Side-chain changes at a nanobody interface with a cupin barrel protein

The site on this Cupin 2 conserved barrel domain-containing protein poses a problem of mixed chemistry. Its strands and loops place aliphatic side chains among arginines and glutamates, so a binder has to cover nonpolar surface while accommodating charges of both signs. The binder here is a nanobody (VHH).

Target sequence: MTMISKDRDVAFHRKGWGYEKLMANSELYCGKLLVVETGLRCSIHFHKLKDETFYIQDGCIIMRVWEDDSHGWPTGPMVFLEEFPNIEHGSEFLMEKGDRLVIPPNTPHQFIGVDAQSTIIEISTQHFEDDSYRIQKGD

Starting nanobody: QVQLVESGGGLVRTGGSLRLSCAASGSKFKIFAFKWYRQAPGLQREWIATIWIGGIADYASSVEGRFTGSRENEETVYLYLNNLEPEDTAVYYCEVQESGSNPRYWGQGTQVTVSS

Here is the predicted structure of the unmutated complex.
């Protein structure tokens, strides 16, 4: 069934680092708009089910990624950076307008805003509220 | 190729301060991150700080509150070492990461020695 949704009716979530809008979430795919402010960051977290791609629509971010998935990842309300396995050996990318990065399941990641405001499009498989595993709290 | 020169190391007494610098040259791309590591005799290299583009920084818990990084310009960063302890004795290394490139570049290191 084809129907329109107005911007005011799109699910909106304010975050300590900015905000997100859930543009689509079906059993086939999910799309989110993420807006992050300079110097602020999301949690270091991973998903067990979601396969996602981050695309930079505007601005500039740092994306931190940890790709060793042969081990379990620690989770909890507070994990010090040096206690997080492979924290010092993570991959870090400067992502500018037009850049994209694929984040497969079981891949901890964190974005950090560099420009005054940066806009990210998240394209993914279906989003589930209980599929986010936080390693370190963000802003 | 990118060349790195760390400097500012030396001998200092407990409680003293030093300013290390890392100067990069020859970069074809924007340098987006400067990382500081140290290696004490007989120990593995330890990450201590990252200073990203835009002046954003993170520190290991072992140095947080005592060490402060700043980015002077696109090619130079400082690491201010305050309230130094003998356990801070190590060779301090800087690593540079360019945007648009996979290679990371290392300097030769600068010795910091903290006497009691």
């Amino acid at each position: 069934m084809t129907m329109i949704s107005k911007d005011r009716d799109v699910a909106f979530h304010r975050k300590g680092w900015g905000y997100e809008k859930l543009m689509a979430n079906s059993e086939l795919y999910c799309g989110k708009l993420l807006v992050v402010e300079t110097g602020l960051r999301c949690s270091i977290h991973f998903h067990k089910l979601k396969d996602e791609t981050f695309y930079i629509q505007d601005g500039c971010i740092i994306m931190r990624v940890w790709e060793d998935d042969s081990h379990g990842w620690p989770t909890g309300p507070m994990v010090f950076l040096e206690e997080f396995p492979n924290i010092e050996h993570g991959s870090e990318f400067l992502m500018e307008k037009g850049d994209r990065l694929v984040i497969p399941p079981n891949t901890p990641h964190q974005f950090i805003g560099v420009d005054a405001q940066s806009t990210i499009i998240e394209i993914s498989t279906q989003h589930f509220e209980d599929d986010s595993y936080r390693i370190q709290k963000g802003d | 190729q990118v060349q790195l020169v760390e400097s500012g190391g030396g001998l200092v007494r407990t409680g003293g301060s030093l300013r290390l610098s890392c100067a990069a040259s020859g970069s074809k791309f924007k340098i987006f991150a400067f990382k500081w590591y140290r290696q004490a005799p007989g120990l593995q290299r330890e990450w201590i700080a990252t200073i990203w583009i835009g002046g954003i920084a993170d520190y290991a818990s072992s140095v947080e509150g005592r060490f402060t990084g700043s980015r002077e310009n696109e090619e130079t960063v400082y690491l201010y070492l305050n309230n130094l302890e003998p356990e801070d004795t190590a060779v301090y290394y800087c690593e540079v990461q360019e945007s648009g490139s996979n290679p990371r570049y290392w300097g030769q290191g600068t010795q910091v020695t903290v006497s009691s």

All structures and binding effects are model predictions, and experiments might show something different. Numbering is sequential along each chain and follows no antibody scheme. Target residues are labelled as such, and all others belong to the nanobody. Each design is built on and compared with the current lead, initially the starting nanobody.

The first design, I53N/S99T, ranks far lower than the start. In the current lead, I53 of CDR2 lies against target L94 and V114, and S99 of CDR3 also meets target L94. The variant has no reliable pose. A polar amide plausibly suits this aliphatic patch poorly, although the added methyl at 99 may also interfere.

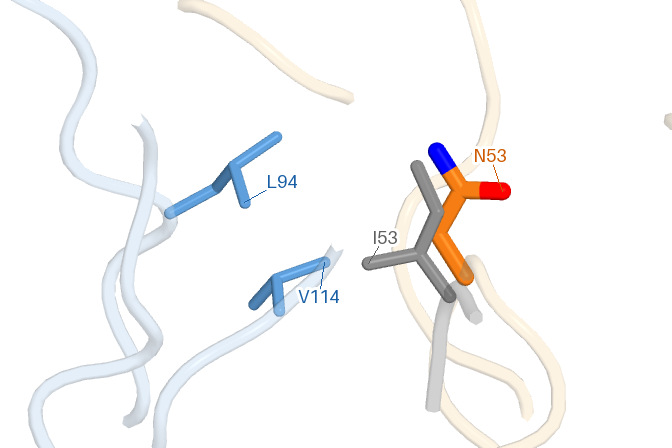
I53N beside target L94 and V114, with the old side chain in gray, the new one in orange and target residues in blue. Dashes in these pictures mark polar contacts in a single prediction; the discussion ignores those that don't recur across predictions.

With I56M/Q97Y, predicted affinity decreases. I56 in CDR2 touches target G39, I112 and V114, whereas methionine reaches target G39 and R41. In CDR3, tyrosine preserves the hydrogen bond from position 97 to the target E92 backbone and adds packing there. The pose shifts, however, separating F32 from target F93 and S99 from target L94. The lost nonpolar contact may outweigh the gains.

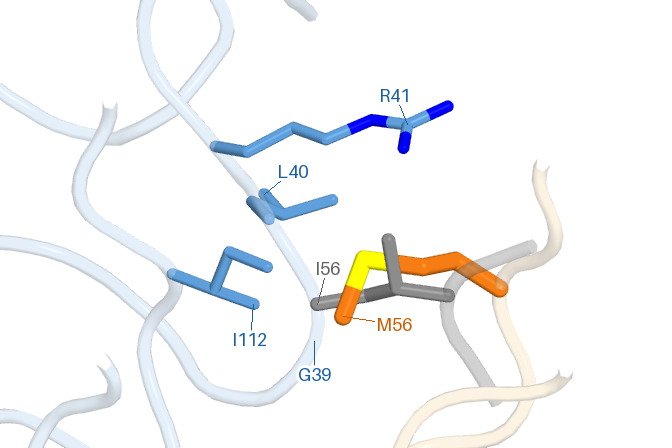
I56M near target G39, R41 and I112, with the old binder laid onto the new pose.

F32W/D58Y underperforms by a wide margin in silico. F32 in CDR1 normally rests on target E92, F93 and L94, while D58 in CDR2 forms salt bridges with target R41 and R64. The variant cannot be placed with confidence. Tyrosine removes the charge that complements those arginines, and tryptophan may be too large for its position.

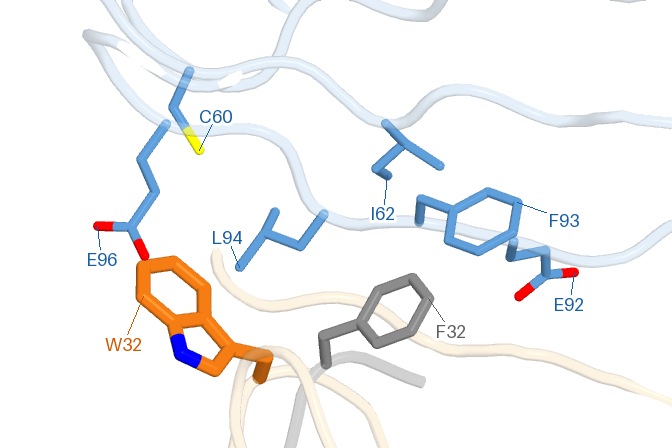
F32W with target I62, E92, F93 and L94.

Pairing F32N with Q97Y sharply decreases predicted affinity, and no dependable complex emerges. Asparagine lacks the ring that covers the target strand from E92 to L94. Since Q97Y still permits a pose alongside I56M, suspicion falls more on position 32, though neither substitution is tested alone.

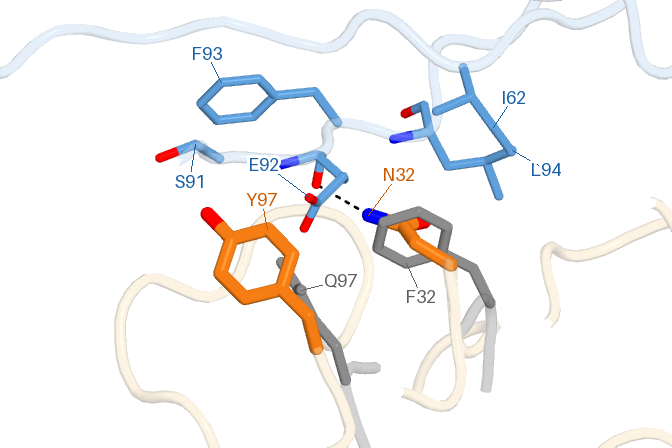
F32N/Q97Y along target S91, E92, F93 and L94.

The CDR2 pair W52F/D58W ranks far lower. W52 spans target I62, R64, E92 and I112 in the current lead, and phenylalanine offers less surface for that role. Tryptophan at 58 also forfeits both salt bridges. Either loss could explain why the model finds no convincing arrangement.

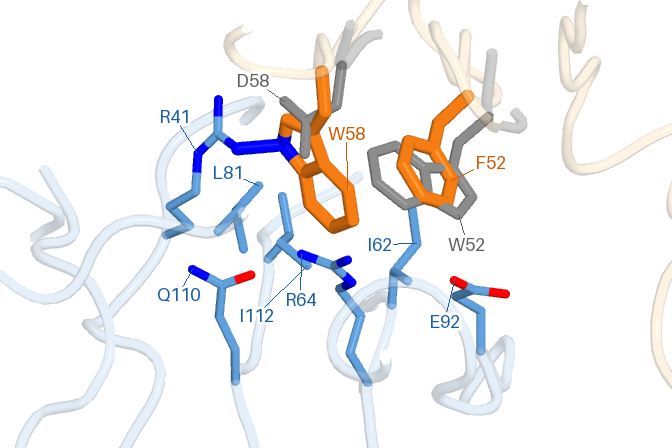
W52F/D58W among target R41, I62, R64, E92 and I112.

For F32W/K35G, predicted affinity decreases greatly. These CDR1 substitutions enlarge the ring beside target F93 and L94 and remove the salt bridge between K35 and target E92. Glycine may also loosen the nanobody's local structure, but without a trustworthy pose these effects cannot be separated.

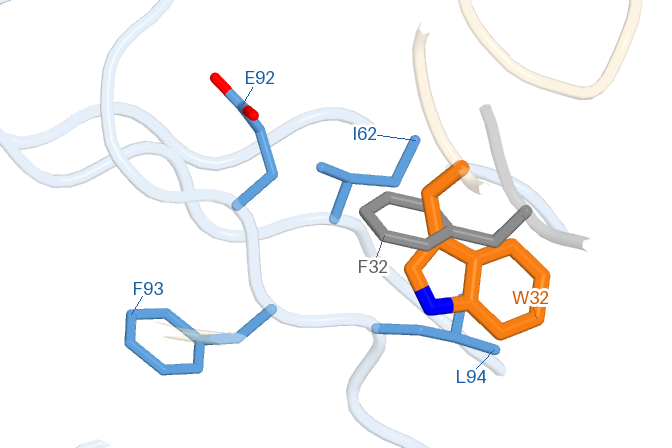
F32W facing target I62, E92, F93 and L94.

F32D/T50D/S99T also ranks far below the current lead, and its binding geometry is unresolved. Aspartate at 32 replaces a ring that touches target E92 with a charge likely to repel it. T50 in CDR2 has no stable contact to lose, while threonine at 99 adds a branch next to target L94.

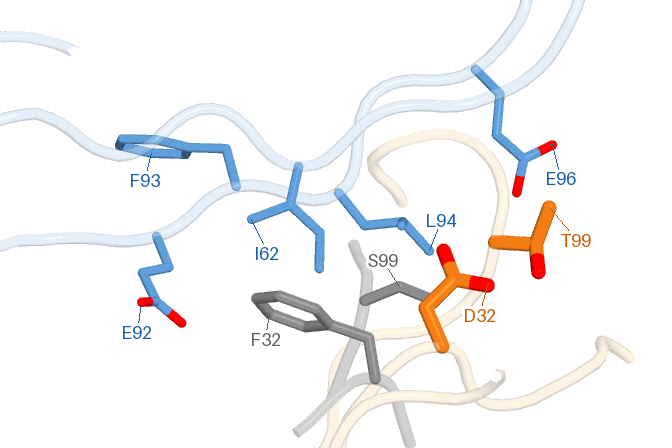
F32D/S99T near target E92, F93, L94 and E96.

K30R/A33L outperforms the start in silico and becomes the current lead. Both positions are in CDR1. Arginine at 30, like the lysine before it, only grazes target L94 and E96. A33 has no persistent contact, but the longer leucine reaches target E92. That extra packing is a plausible source of the gain, although a contribution from arginine cannot be excluded.

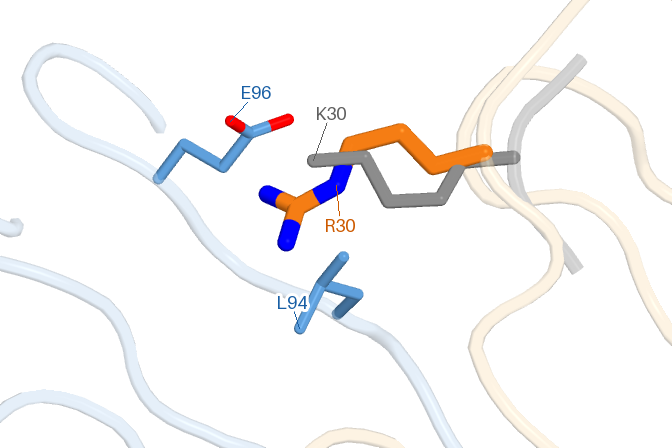
K30R beside target L94 and E96.

On this background, F32Y/S99F underperforms heavily in silico and yields no credible pose. Both original residues touch target L94, so adding a hydroxyl to one and a whole ring to the other may overcrowd the same stretch of strand.

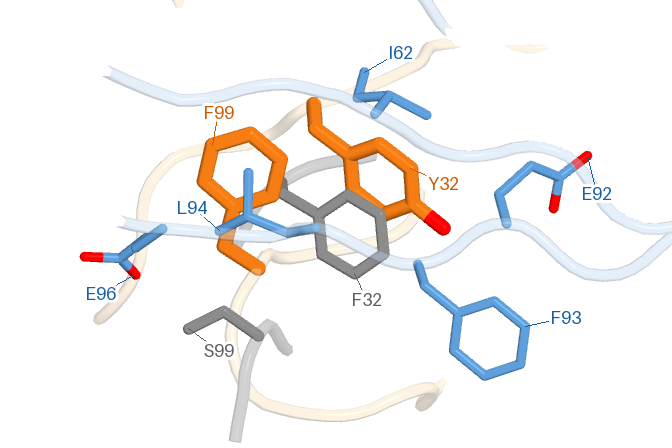
F32Y/S99F around target E92, F93 and L94.

Predicted affinity increases with W52R/I56P, and both substitutions join the current lead. Arginine keeps tryptophan's packing against target I62, R64 and I112 and forms a salt bridge with target E92, despite lying near the like charges of target R41 and R64. Position 56 exchanges contact with target G39 and I112 for a backbone hydrogen bond to target R41. Meanwhile, K35 and R104 lose their salt bridges to target E92. Arginine may fit because its aliphatic stem covers nonpolar surface while its tip pairs with the acid, but proline's share is unknown.

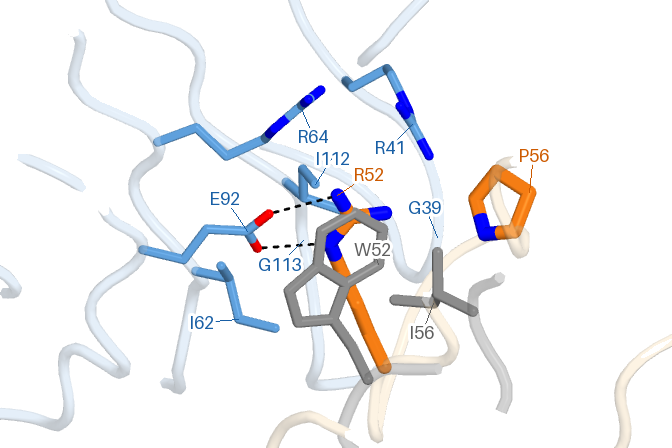
W52R/I56P among target G39, R41, I62, R64, E92 and I112.

I53V/G54N/G55Y, three consecutive CDR2 substitutions, ranks far lower. Valine retains contact with target V114. Where the glycines only brush the surface, N54 hydrogen-bonds to the target V114 backbone, and Y55 lies against target G39, R41 and I112, hydrogen-bonding to the arginine. Yet the pose moves, and hydrogen bonds from P56 to target R41 and from S61 to target E82 disappear. The larger residues may gain local contacts at the expense of overall fit.

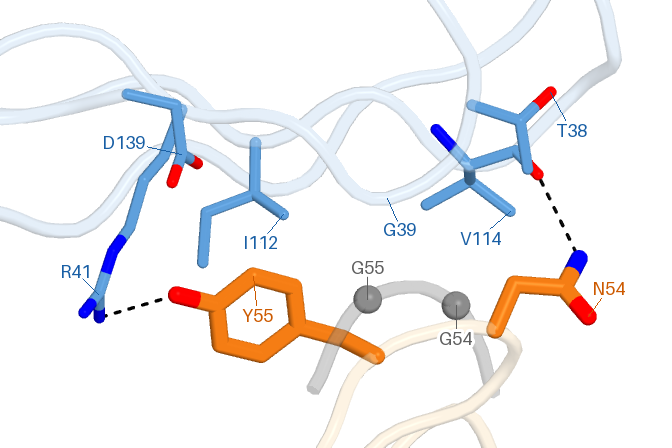
G54N/G55Y near target G39, R41, I112 and V114.

A large decrease in predicted affinity follows R52K/P56D/D58Y, for which no pose is secure. The original residues link to target E92 through R52 and to target R41 through P56 and D58. Lysine keeps the charge at 52 but has fewer hydrogen-bond donors, and an acid at 56 may be unable to replace the one removed from 58.

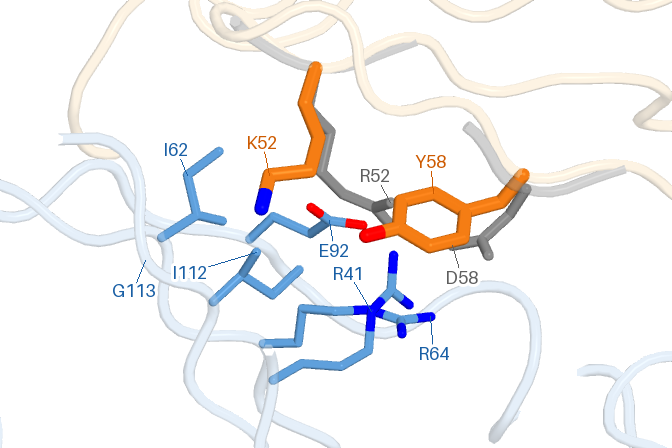
R52K/D58Y near target R41, R64 and E92, with the variant laid onto the earlier design's pose.

G54A/P56I/A57I ranks higher and is carried forward as the current lead. Alanine at 54 gains contact with target V114, and the restored I56 again covers target G39 and I112 in place of proline's backbone hydrogen bond. Position 57 has no consistent contact before or after, and R52 loses its packing against target I112. Modest added nonpolar coverage by CDR2 could account for the improvement, though no single substitution is isolated.

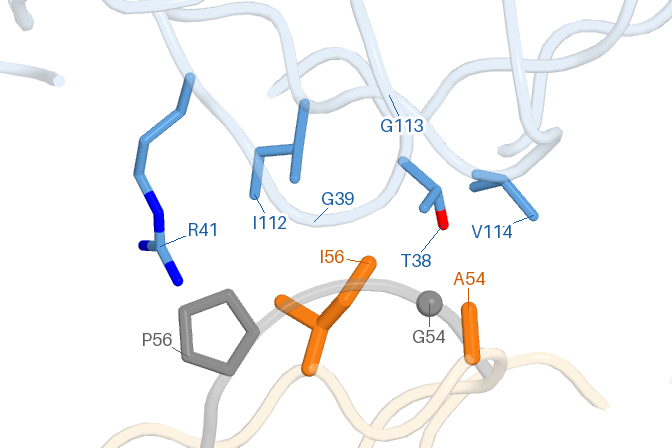
G54A/P56I beside target G39, R41, I112 and V114.

L33P/I53F underperforms in silico. Proline still touches target E92, but phenylalanine keeps only target L94 of the two residues that I53 bridges, giving up target V114. Q97 also loses its hydrogen bond to the target E92 backbone, and S99 leaves target L94. New contacts elsewhere, including K35 with target E88 and Y37 with target H89, apparently do not compensate.

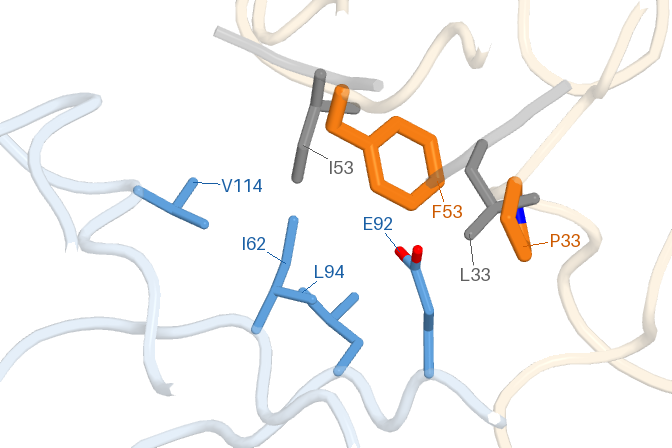
L33P/I53F with target I62, E92, L94 and V114.

With I56V/R104K, predicted affinity is essentially unchanged, and the current lead is retained. Valine covers target G39 and I112 as isoleucine does and also meets target R41. In CDR3, R104 only skims target G90, and lysine makes no lasting contact. The tie is consistent with two conservative changes that preserve most of the packing.

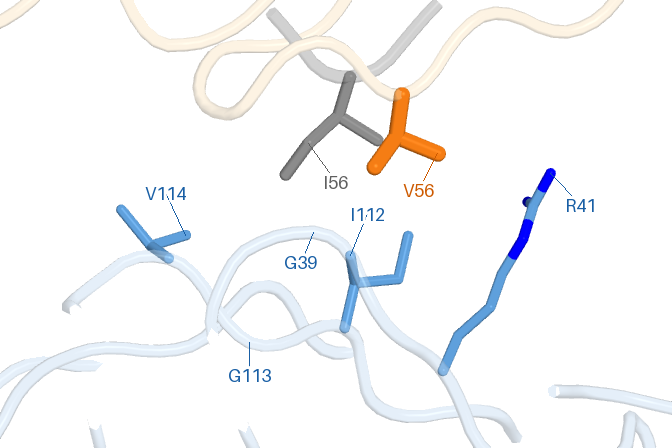
I56V against target G39, R41 and I112.

R52Y/I57T/P103R ranks lower. Tyrosine lies against target I62, R64 and I112 and hydrogen-bonds to target R64, but the salt bridge from position 52 to target E92 is gone, and K35 pairs with that acid instead. Neither 57 nor 103 holds a steady contact in either design. The contacts do not clearly explain the decline, which could reflect the lost arginine or indirect effects on loop shape.

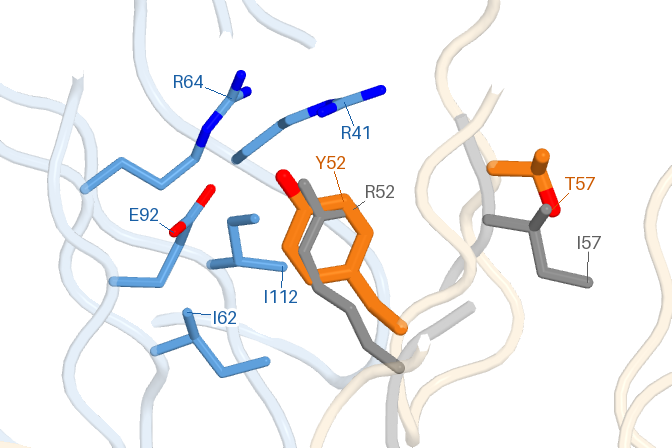
R52Y/I57T with target I62, R64, E92 and I112.

Predicted affinity decreases steeply for R52D/A54P/S99D, and the nanobody's placement becomes uncertain. Aspartate at 52 reverses the charge facing target E92, and aspartate at 99 brings a charge to the nonpolar target L94. Proline may additionally distort CDR2 where A54 meets target V114.

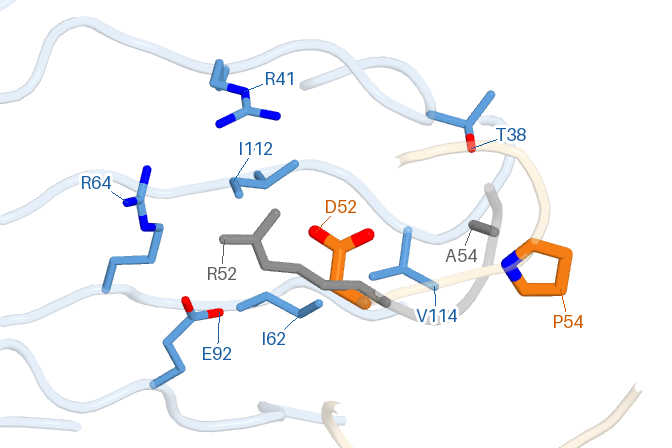
R52D/A54P near target R64, E92 and V114, with the variant superposed on the earlier design's pose.

A54W/Q97H underperforms severely in silico. Tryptophan touches target V114 as alanine does, but neighbouring I53 loses its own contact with that residue, suggesting that the large ring displaces it. Histidine at 97 also fails to maintain glutamine's hydrogen bond to the target E92 backbone.

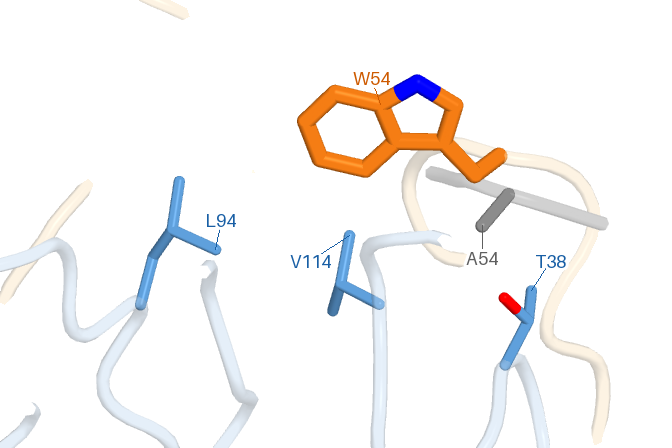
A54W beside target T38, L94 and V114.

The best design overall carries K30R/A33L/W52R/G54A/A57I, with position 56 back at its original isoleucine. It ranks far higher than the start, and its interface is predicted with confidence.

Final nanobody: QVQLVESGGGLVRTGGSLRLSCAASGSKFRIFLFKWYRQAPGLQREWIATIRIAGIIDYASSVEGRFTGSRENEETVYLYLNNLEPEDTAVYYCEVQESGSNPRYWGQGTQVTVSS

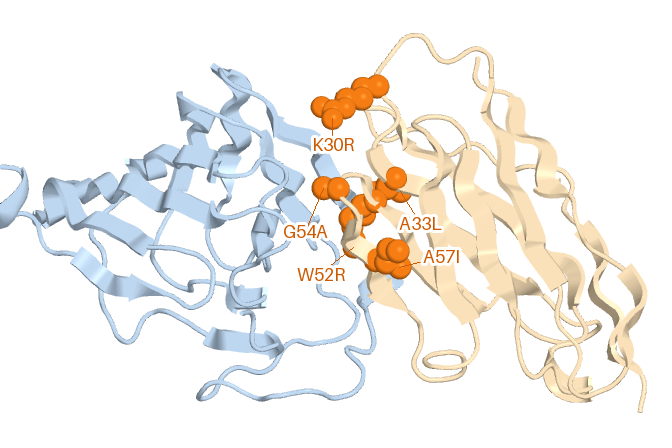
The whole final complex, with the target in pale blue, the nanobody in pale orange and side chains that differ from the start as orange spheres.

For this target, the predictions favor closely fitted nonpolar contacts together with two complementary charges, although every preference is inferred from combined substitutions. Phenylalanine at 32 covers target I62 and E92 through L94, supported by leucine at 33, a small serine at 99 and a glutamine at 97 that hydrogen-bonds to the target backbone. In CDR2, isoleucine at 53 bridges target L94 and V114, a small alanine suits 54, and isoleucine or valine at 56 covers target G39 and I112. The favored charges are arginine at 52 for target E92 and aspartate at 58 for target R41. The predictions argue against replacing F32, I53, Q97 or S99 with the residues tried, exchanging D58 for an aromatic, placing an acid at 52, or adding large side chains at 54 and 55.